Biochemist: The target is a DUF956 family protein from Lentilactobacillus: MNKLLKFQTHNPLNQFVEKQVNANLFVNQLTAMAGSLTLGNTGVEFERQFKNGFIQIPYSEIKSVEVQIIFKKFYRGIFIETNEGQRFNFVTSKTKDLVHVFNRKLPSGKVKRYVHKKKARQ

The starting binder is a nanobody: QVQLVESGGGLVQAGGSLRLSCAASGSSFRFLDIGWYRQAPGKQRDFLAVITFDGERKYADSVKGRFTISRDNAKNTAYLQMNSLKVEDTAVYYCAAANVASPGIEYWGQGTQVTVSS

A model of the two together, with the target as the first chain:
Amino acid sequence: MNKLLKFQTHNPLNQFVEKQVNANLFVNQLTAMAGSLTLGNTGVEFERQFKNGFIQIPYSEIKSVEVQIIFKKFYRGIFIETNEGQRFNFVTSKTKDLVHVFNRKLPSGKVKRYVHKKKARQ
Amino acid sequence: QVQLVESGGGLVQAGGSLRLSCAASGSSFRFLDIGWYRQAPGKQRDFLAVITFDGERKYADSVKGRFTISRDNAKNTAYLQMNSLKVEDTAVYYCAAANVASPGIEYWGQGTQVTVSS
């Protein structure tokens, strides 16, 4: 698994930026990495704030984008799953804006609401 | 697991104020998004407010300007300050939580009664 590629430099994936937002990449329930999430002409890029570490996912490698809605009202973030089986949890207040871009860039049916098994209330 | 306990409900005259508390135990509080809902008899549960783990706040239009959500991570507690209360605010008030890493799992408290008299 490679959630972040460690580089001194990298070639850009995108030539045009369509949307760029601040986001947190959550690698588990205790660890988040702040950075910039960019959706452009070719795909998704995430760069850690001020540091090495980035993720580049061409739209062609995206199996699904699952939209996180909490408390029935609040757009919270997205899960991106790649064709190779990697999953990325990006949390941002700008989730709606990202979904609009993904709906334009991805084939029908790849953007869907995150749904999970029914859970007991606590 | 996360357990939530609401407190601070009670009887108050119209125009008055109450502060509700939501004490959380269990998993890391700092990565919880916290919300407040209410349910009056015979009605559906209504969203009131949310505060994210990083402090962003949102409110239902019906309470905007009168209710304030906040959190104190050192005390593992979220709050709902309710001012200028109206008889129609009478309901059972519920605290809810979701961990940002597992957003499909929601935890709910048992609720606290708020009654506003004229």

Where do they meet?

Structural biologist: On several target strands and their adjoining loops. Numbering each chain sequentially, the binder's CDR1 and CDR2 cover target Phe26, Ile70, Phe74 and Arg76, its framework meets Phe71 and Lys73, and CDR3 reaches Gln29, Phe71, Phe79 and Asn89. All structures and outcomes here are computed, with each effect judged from a modelled interface and nothing measured in a lab.

Biochemist: What does the first round, Val50Trp + Ser102His + Gly104Gln, do?

Structural biologist: It comes out behind in the prediction. In CDR2, Trp50 adds target Ile70 to valine's contacts with Phe71 and Phe74. In CDR3, His102 keeps the hydrogen bond to target Gln29, and Gln104 bonds to the Tyr114 backbone. However, binder Asp33 leaves target Ile70 and binder Phe53 leaves Arg76, so the added bulk may unsettle neighboring contacts. We keep the starting design.

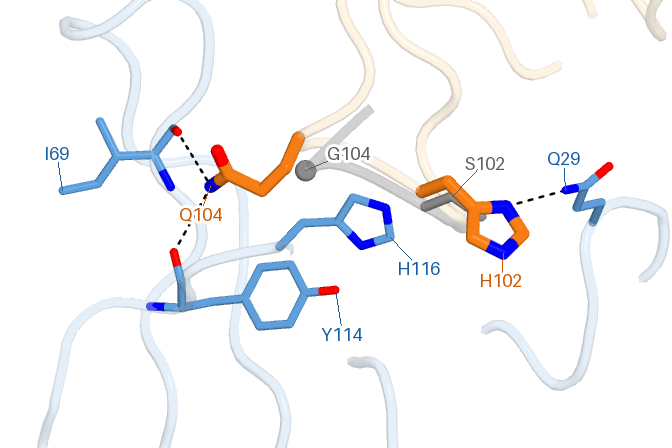
Gly104Gln and Ser102His with target Gln29, Tyr114 and His116; old side chains are gray, new ones orange and target residues blue. Dashes in these pictures mark polar contacts in a single prediction; the text counts only contacts that most of the models share.

Biochemist: And Val50Met by itself?

Structural biologist: The prediction is essentially unchanged. Methionine, flexible and nonpolar, keeps target Phe71 and Phe74 and also reaches Ile70, but the extra reach brings no evident benefit. Val50 stays.

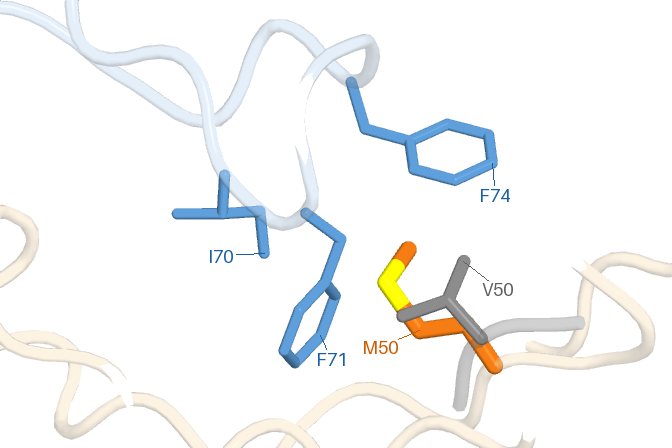
Val50Met with target Ile70, Phe71 and Phe74.

Biochemist: What about Val100Gln + Ser102Asn + Ile105Tyr, all in CDR3?

Structural biologist: That is expected to enhance affinity, and it becomes the best design so far. Gln100 retains the backbone hydrogen bond to target Asn89 while trading Phe26 and Arg76 for Val91. Asn102 loses serine's bond to target Gln29. Where isoleucine only grazed target His116, Tyr105 lies against His116 and Lys118, plausibly because a broad ring suits those side chains. This round cannot divide the credit.

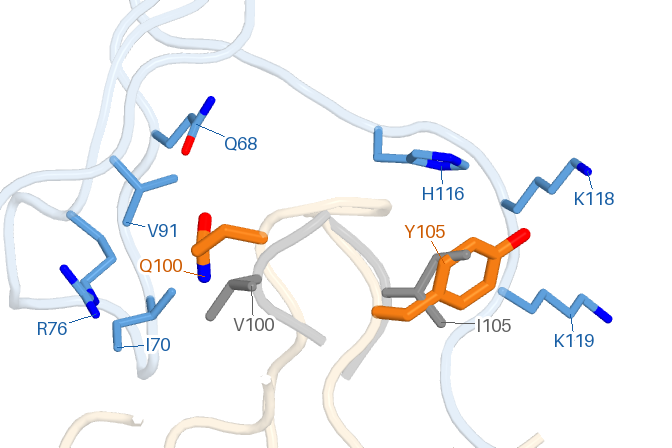
Val100Gln and Ile105Tyr with target Arg76, Val91, His116 and Lys118.

Biochemist: Next is Asp33Trp + Val50Phe + Phe53Trp, across CDR1 and CDR2.

Structural biologist: It falls far behind in the prediction, with no reliable docking arrangement. Asp33 had a salt bridge to target Arg76, Val50 touched Phe71 and Phe74, and Phe53 covered Asn24, Phe26 and Val91. Losing the charge or crowding the interface with larger rings could each be responsible.

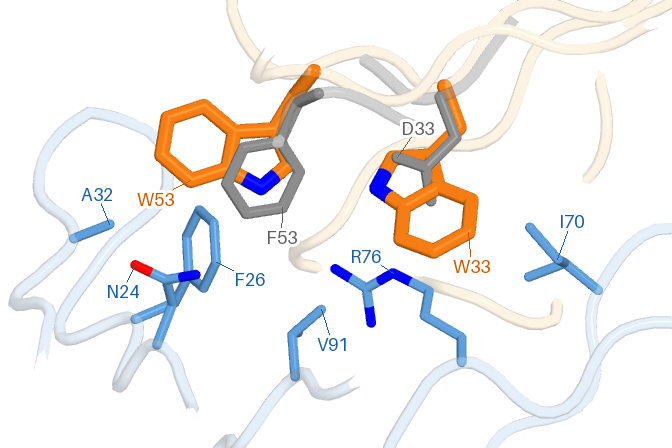
Asp33Trp and Phe53Trp with target Phe26, Ile70, Arg76 and Val91.

Biochemist: How does Tyr107Arg, at the end of CDR3, fare?

Structural biologist: It is expected to reduce affinity. Tyrosine only brushed target Arg121, and arginine finds no lasting partner. Such slight contact explains little, though a positive charge may be unwelcome near the target's lysine-rich tail. Tyr107 stays.

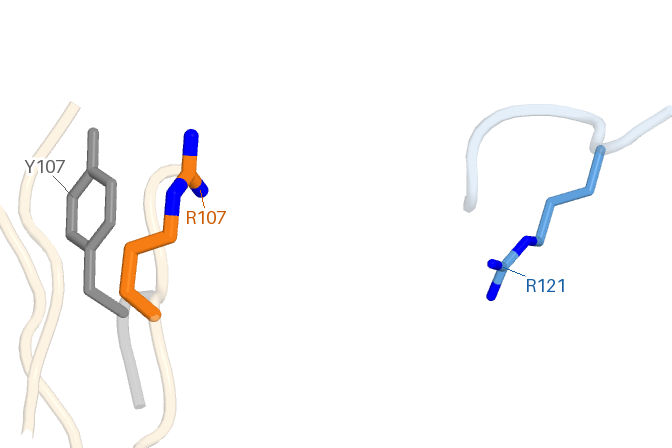
Tyr107Arg with target Arg121.

Biochemist: What happens with Phe31Ala in CDR1?

Structural biologist: Predicted affinity drops sharply, and the binder has no dependable placement. The phenyl ring rested against target Phe26, Leu30 and Ala32. A methyl group cannot cover that nonpolar patch, so I infer that the ring is an anchor.

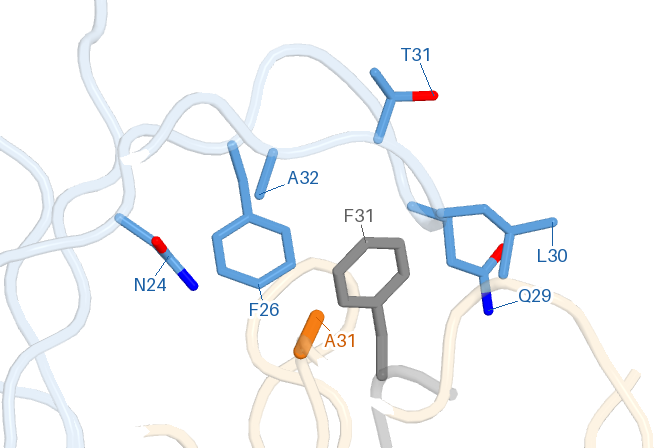
Phe31Ala with target Phe26, Leu30 and Ala32.

Biochemist: And Gly35Tyr, at the end of the same loop?

Structural biologist: This comes out far behind in the prediction. Glycine hardly touched target Phe71, and with tyrosine no trustworthy complex emerges to inspect. Its polar hydroxyl may be hard to accommodate in these nonpolar surroundings.

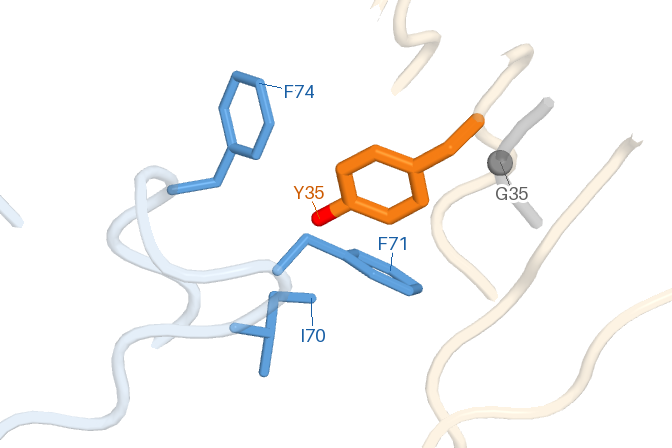
Gly35Tyr with target Ile70, Phe71 and Phe74.

Biochemist: What about Gly35Ala?

Structural biologist: Alanine is expected to enhance affinity, giving a new best design so far. Its methyl sits against target Phe71, probably filling a gap that glycine left. Farther away, binder Asn102 gains hydrogen bonds to target Tyr114 and the Lys117 backbone, which may also contribute.

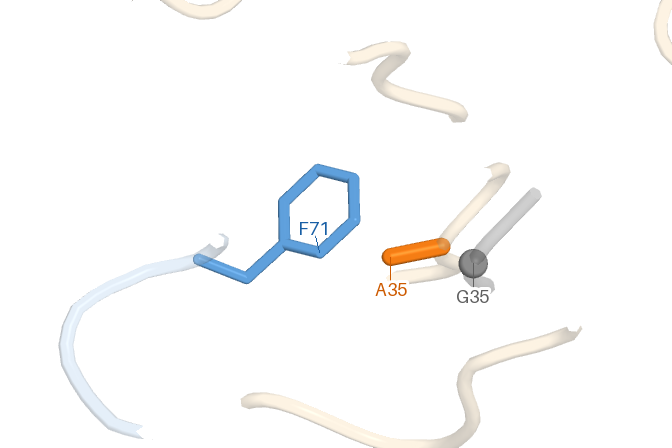
Gly35Ala with target Phe71.

Biochemist: Does Asp54Glu in CDR2 change anything?

Structural biologist: It comes out level in the prediction. Both acids form a salt bridge with target Arg76, so either length seems able to deliver the charge. Other contacts shuffle without net benefit, and Asp54 stays.

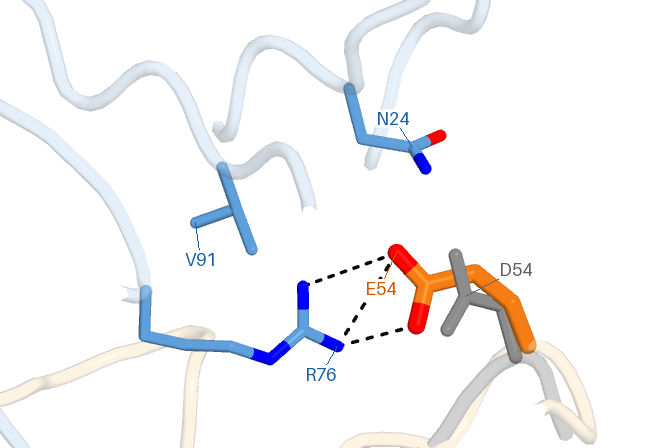
Asp54Glu with target Asn24, Arg76 and Val91.

Biochemist: And Lys58His, farther along CDR2?

Structural biologist: Expected affinity hardly moves. Histidine leans on target Phe74 as lysine did, suggesting that this contact needs some side-chain surface more than a full positive charge. We keep Lys58.

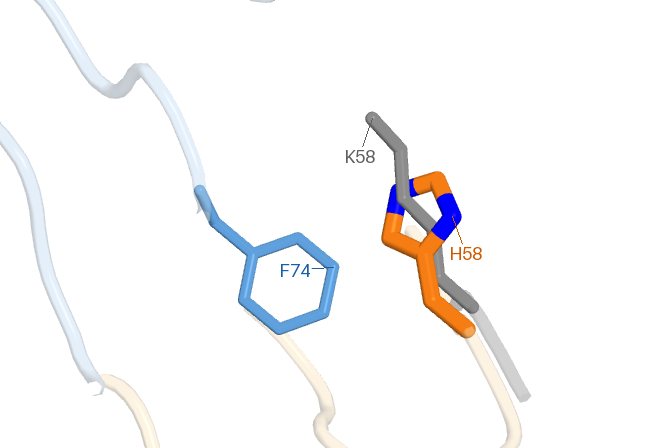
Lys58His with target Phe74.

Biochemist: How about Val50Asp + Thr52Ile + Phe53Leu, all in CDR2?

Structural biologist: They are expected to reduce affinity greatly, and the binder docks differently. Asp50 abandons target Phe71 and Phe74 for a salt bridge with target Arg104. Position 52 moves from target Arg76 to target His100, and Leu53 holds none of phenylalanine's partners. A charge facing aromatic rings is a plausible cause, but it isn't tested alone.

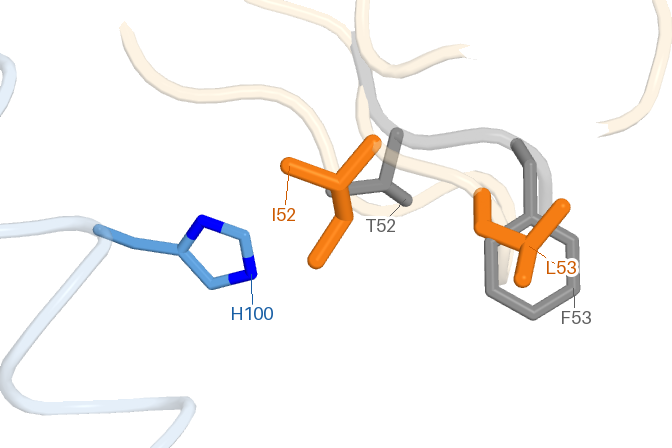
Phe53Leu and Thr52Ile with target His100, the old binder laid onto the new pose.

Biochemist: Back at position 35, what does Ala35Phe do?

Structural biologist: The prediction is a tie, so Ala35 stays. Phenylalanine extends the contact from target Phe71 to Ile70 and Phe74, but binder Asp33, Phe47 and Val50 each give up a contact, perhaps cancelling the gain. Since a ring fits, size alone cannot explain the tyrosine result, which points toward its hydroxyl.

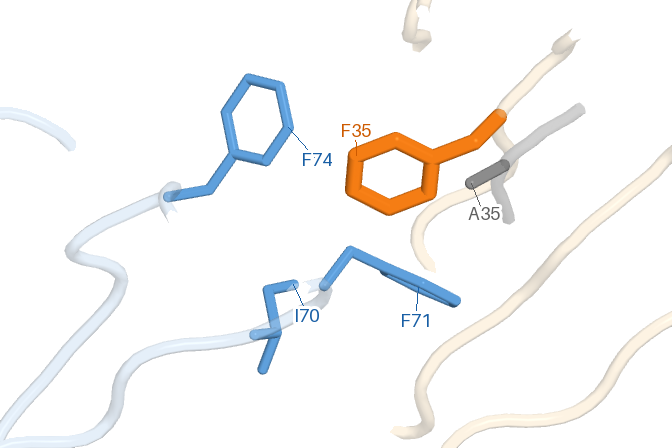
Ala35Phe with target Ile70, Phe71 and Phe74.

Biochemist: And Gln100Val, restoring the original CDR3 residue?

Structural biologist: That puts the design far behind in the prediction. Valine touches target Phe26 and Arg76, but the backbone hydrogen bond to Asn89 disappears, as does binder Asn102's hold on target Lys117. Valine made that Asn89 bond in the starting design, so glutamine probably supports the loop's present shape. Gln100 stays.

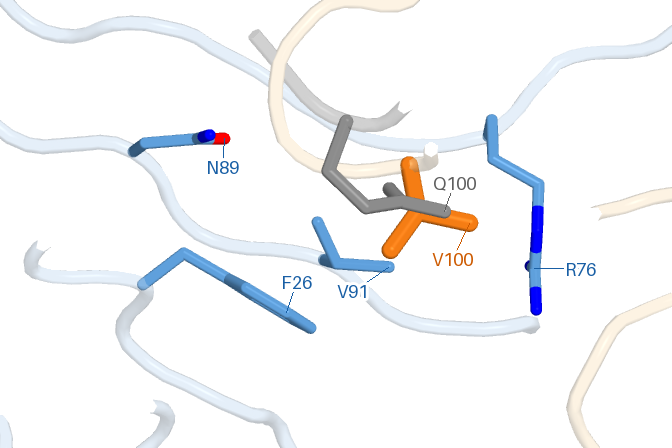
Gln100Val with target Phe26, Arg76, Asn89 and Val91.

Biochemist: What comes of Val50Met + Asp54Glu + Ala101Leu?

Structural biologist: The combination comes out ahead in the prediction and is now the best design so far. Met50 adds target Ile70, and Glu54 preserves the Arg76 salt bridge. In CDR3, Leu101 spans target Asn28 and Gln29, where alanine reached only Gln29. The first two substitutions were neutral individually on earlier designs, so leucine's larger surface is the likeliest contributor, although it isn't isolated.

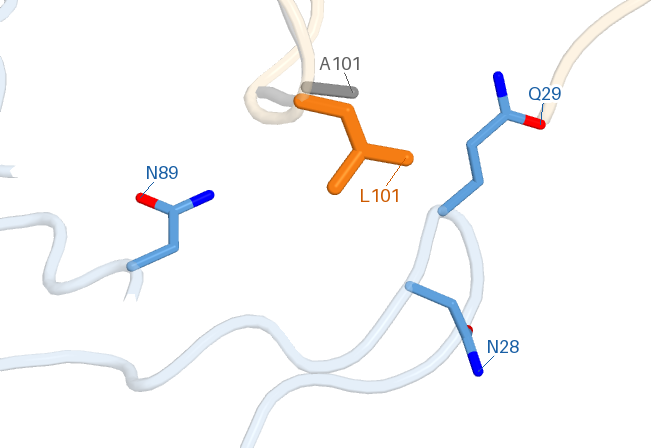
Ala101Leu with target Asn28, Gln29 and Asn89.

Biochemist: Then Asp33Leu + Lys58Arg + Leu101Gln?

Structural biologist: A large reduction in affinity is expected. Leu33 still touches target Ile70 and Arg76 and adds Phe71, but cannot form aspartate's salt bridge. Arg58 scarcely reaches target Phe74, while Gln101 keeps leucine's partners, Asn28 and Gln29. The missing charge at binder position 33 is my main suspect.

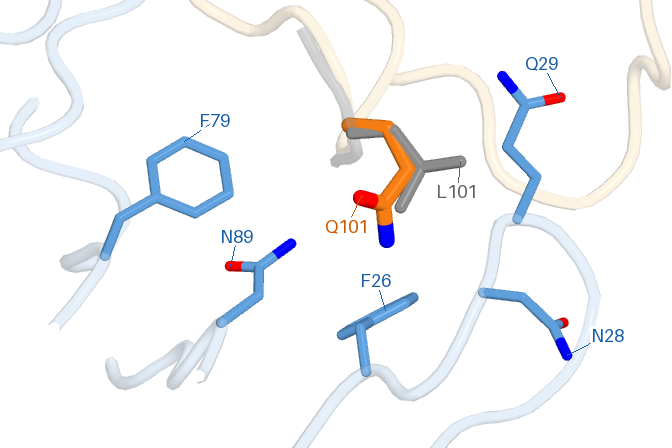
Leu101Gln with target Phe26, Asn28 and Gln29.

Biochemist: What does Lys58Arg do alone?

Structural biologist: It finishes even in the prediction, so Lys58 remains. Arginine rests on target Phe74 much as lysine does. That suggests the previous round's loss involved Asp33Leu, Leu101Gln or both.

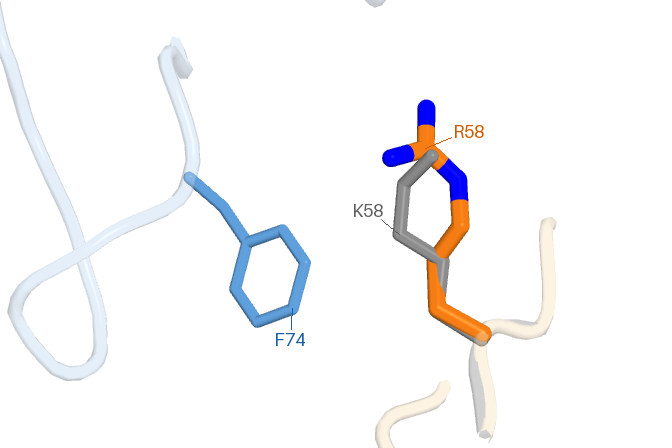
Lys58Arg with target Phe74.

Biochemist: How does Ile34Met + Phe53Asp + Ala98Ser, one in each CDR, turn out?

Structural biologist: It trails the best design so far in the prediction. Met34, like isoleucine, only skims target Phe71, and Ser98 keeps alanine's contacts with Ile70 and Phe71. Asp53 forms a salt bridge with target Arg76 but gives up the ring's contacts with Asn24 and Phe26. With binder Asp33 and Glu54 already paired to that arginine, another acid may not repay the lost surface.

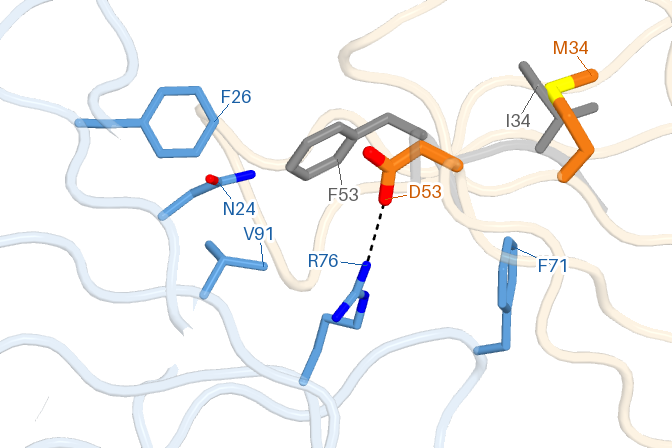
Phe53Asp and Ile34Met with target Asn24, Phe26, Phe71 and Arg76.

Biochemist: And Glu54Gln + Pro103Val + Gly104Arg?

Structural biologist: Together they are expected to reduce affinity substantially. Neutral Gln54 loses the salt bridge to target Arg76, and binder Thr52 and Phe53 also leave that arginine. Val103 keeps target Gln68 and Phe79 but swaps Tyr114 for His116. Binder Arg104 gains a salt bridge to target Glu66, which glycine could not make. The lost acid may outweigh this, or replacing proline and glycine may strain CDR3.

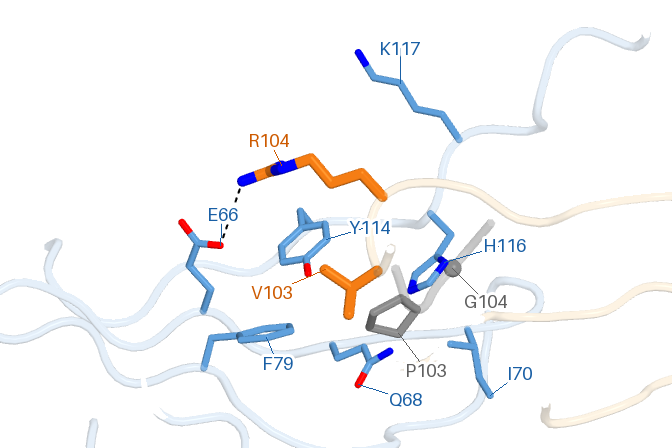
Pro103Val and Gly104Arg with target Glu66, Gln68, Phe79, Tyr114 and His116.

Biochemist: What about Ala97Leu + Tyr105Asp + Tyr107Val in CDR3?

Structural biologist: The design lands far behind in the prediction, and its position on the target shifts. Leu97 loses alanine's faint contact with target Phe71. Tyr105 had lain along target His116, Lys118 and Lys119, and Tyr107 against Lys119, whereas both replacements end up near Gln29. Even aspartate fails to hold this basic tail, hinting that ring surface matters, though the larger Leu97 could also be displacing the loop.

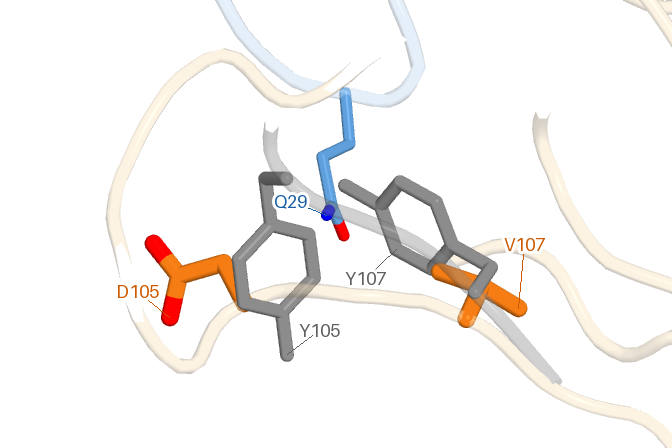
Tyr105Asp and Tyr107Val with target Gln29, the old binder laid onto the new pose.

Biochemist: Which design is best overall?

Structural biologist: The one carrying Gly35Ala + Val50Met + Asp54Glu + Val100Gln + Ala101Leu + Ser102Asn + Ile105Tyr. It comes out far ahead of the start in the prediction, with a confidently modelled interface.

Its sequence is: QVQLVESGGGLVQAGGSLRLSCAASGSSFRFLDIAWYRQAPGKQRDFLAMITFEGERKYADSVKGRFTISRDNAKNTAYLQMNSLKVEDTAVYYCAAANQLNPGYEYWGQGTQVTVSS

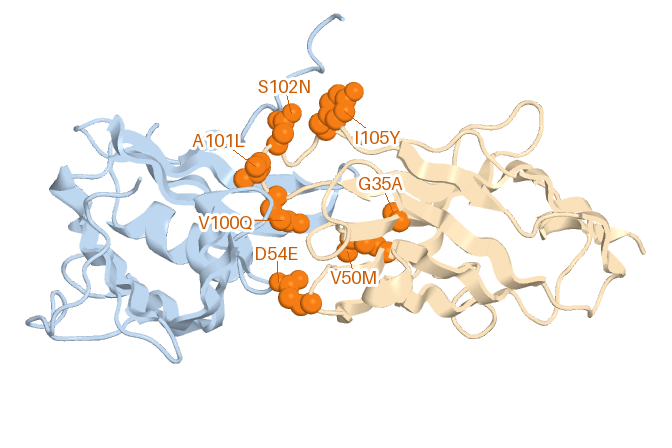
The whole final complex, with the target pale blue, the binder pale orange and side chains that differ from the start as orange spheres.

Biochemist: So what does this target want from a binder?

Structural biologist: The predictions favor nonpolar cover for two patches. Binder Phe31 covers target Phe26, Leu30 and Ala32, with Phe53 alongside. Target Ile70, Phe71 and Phe74 take alanine or phenylalanine at binder position 35 and valine or methionine at 50. Between the patches, target Arg76 appears to want acids at binder positions 33 and 54, though their removal is only seen in combinations. Position 58 accepts lysine, histidine or arginine.

In CDR3, the predictions favor Gln100, with its backbone bonded to target Asn89. The best design also sets Leu101 against target Asn28 and Gln29, Pro103 against Gln68 and Phe79, and Asn102, Tyr105 and Tyr107 along the target's tail.

The clearest things to avoid are alanine at binder position 31, tyrosine at 35, arginine at 107 and a return to valine at 100 in the remodelled loop. Combinations that remove an acid facing target Arg76, replace binder Phe53 or put a charge at 50 are also disfavored, even when they create new contacts elsewhere.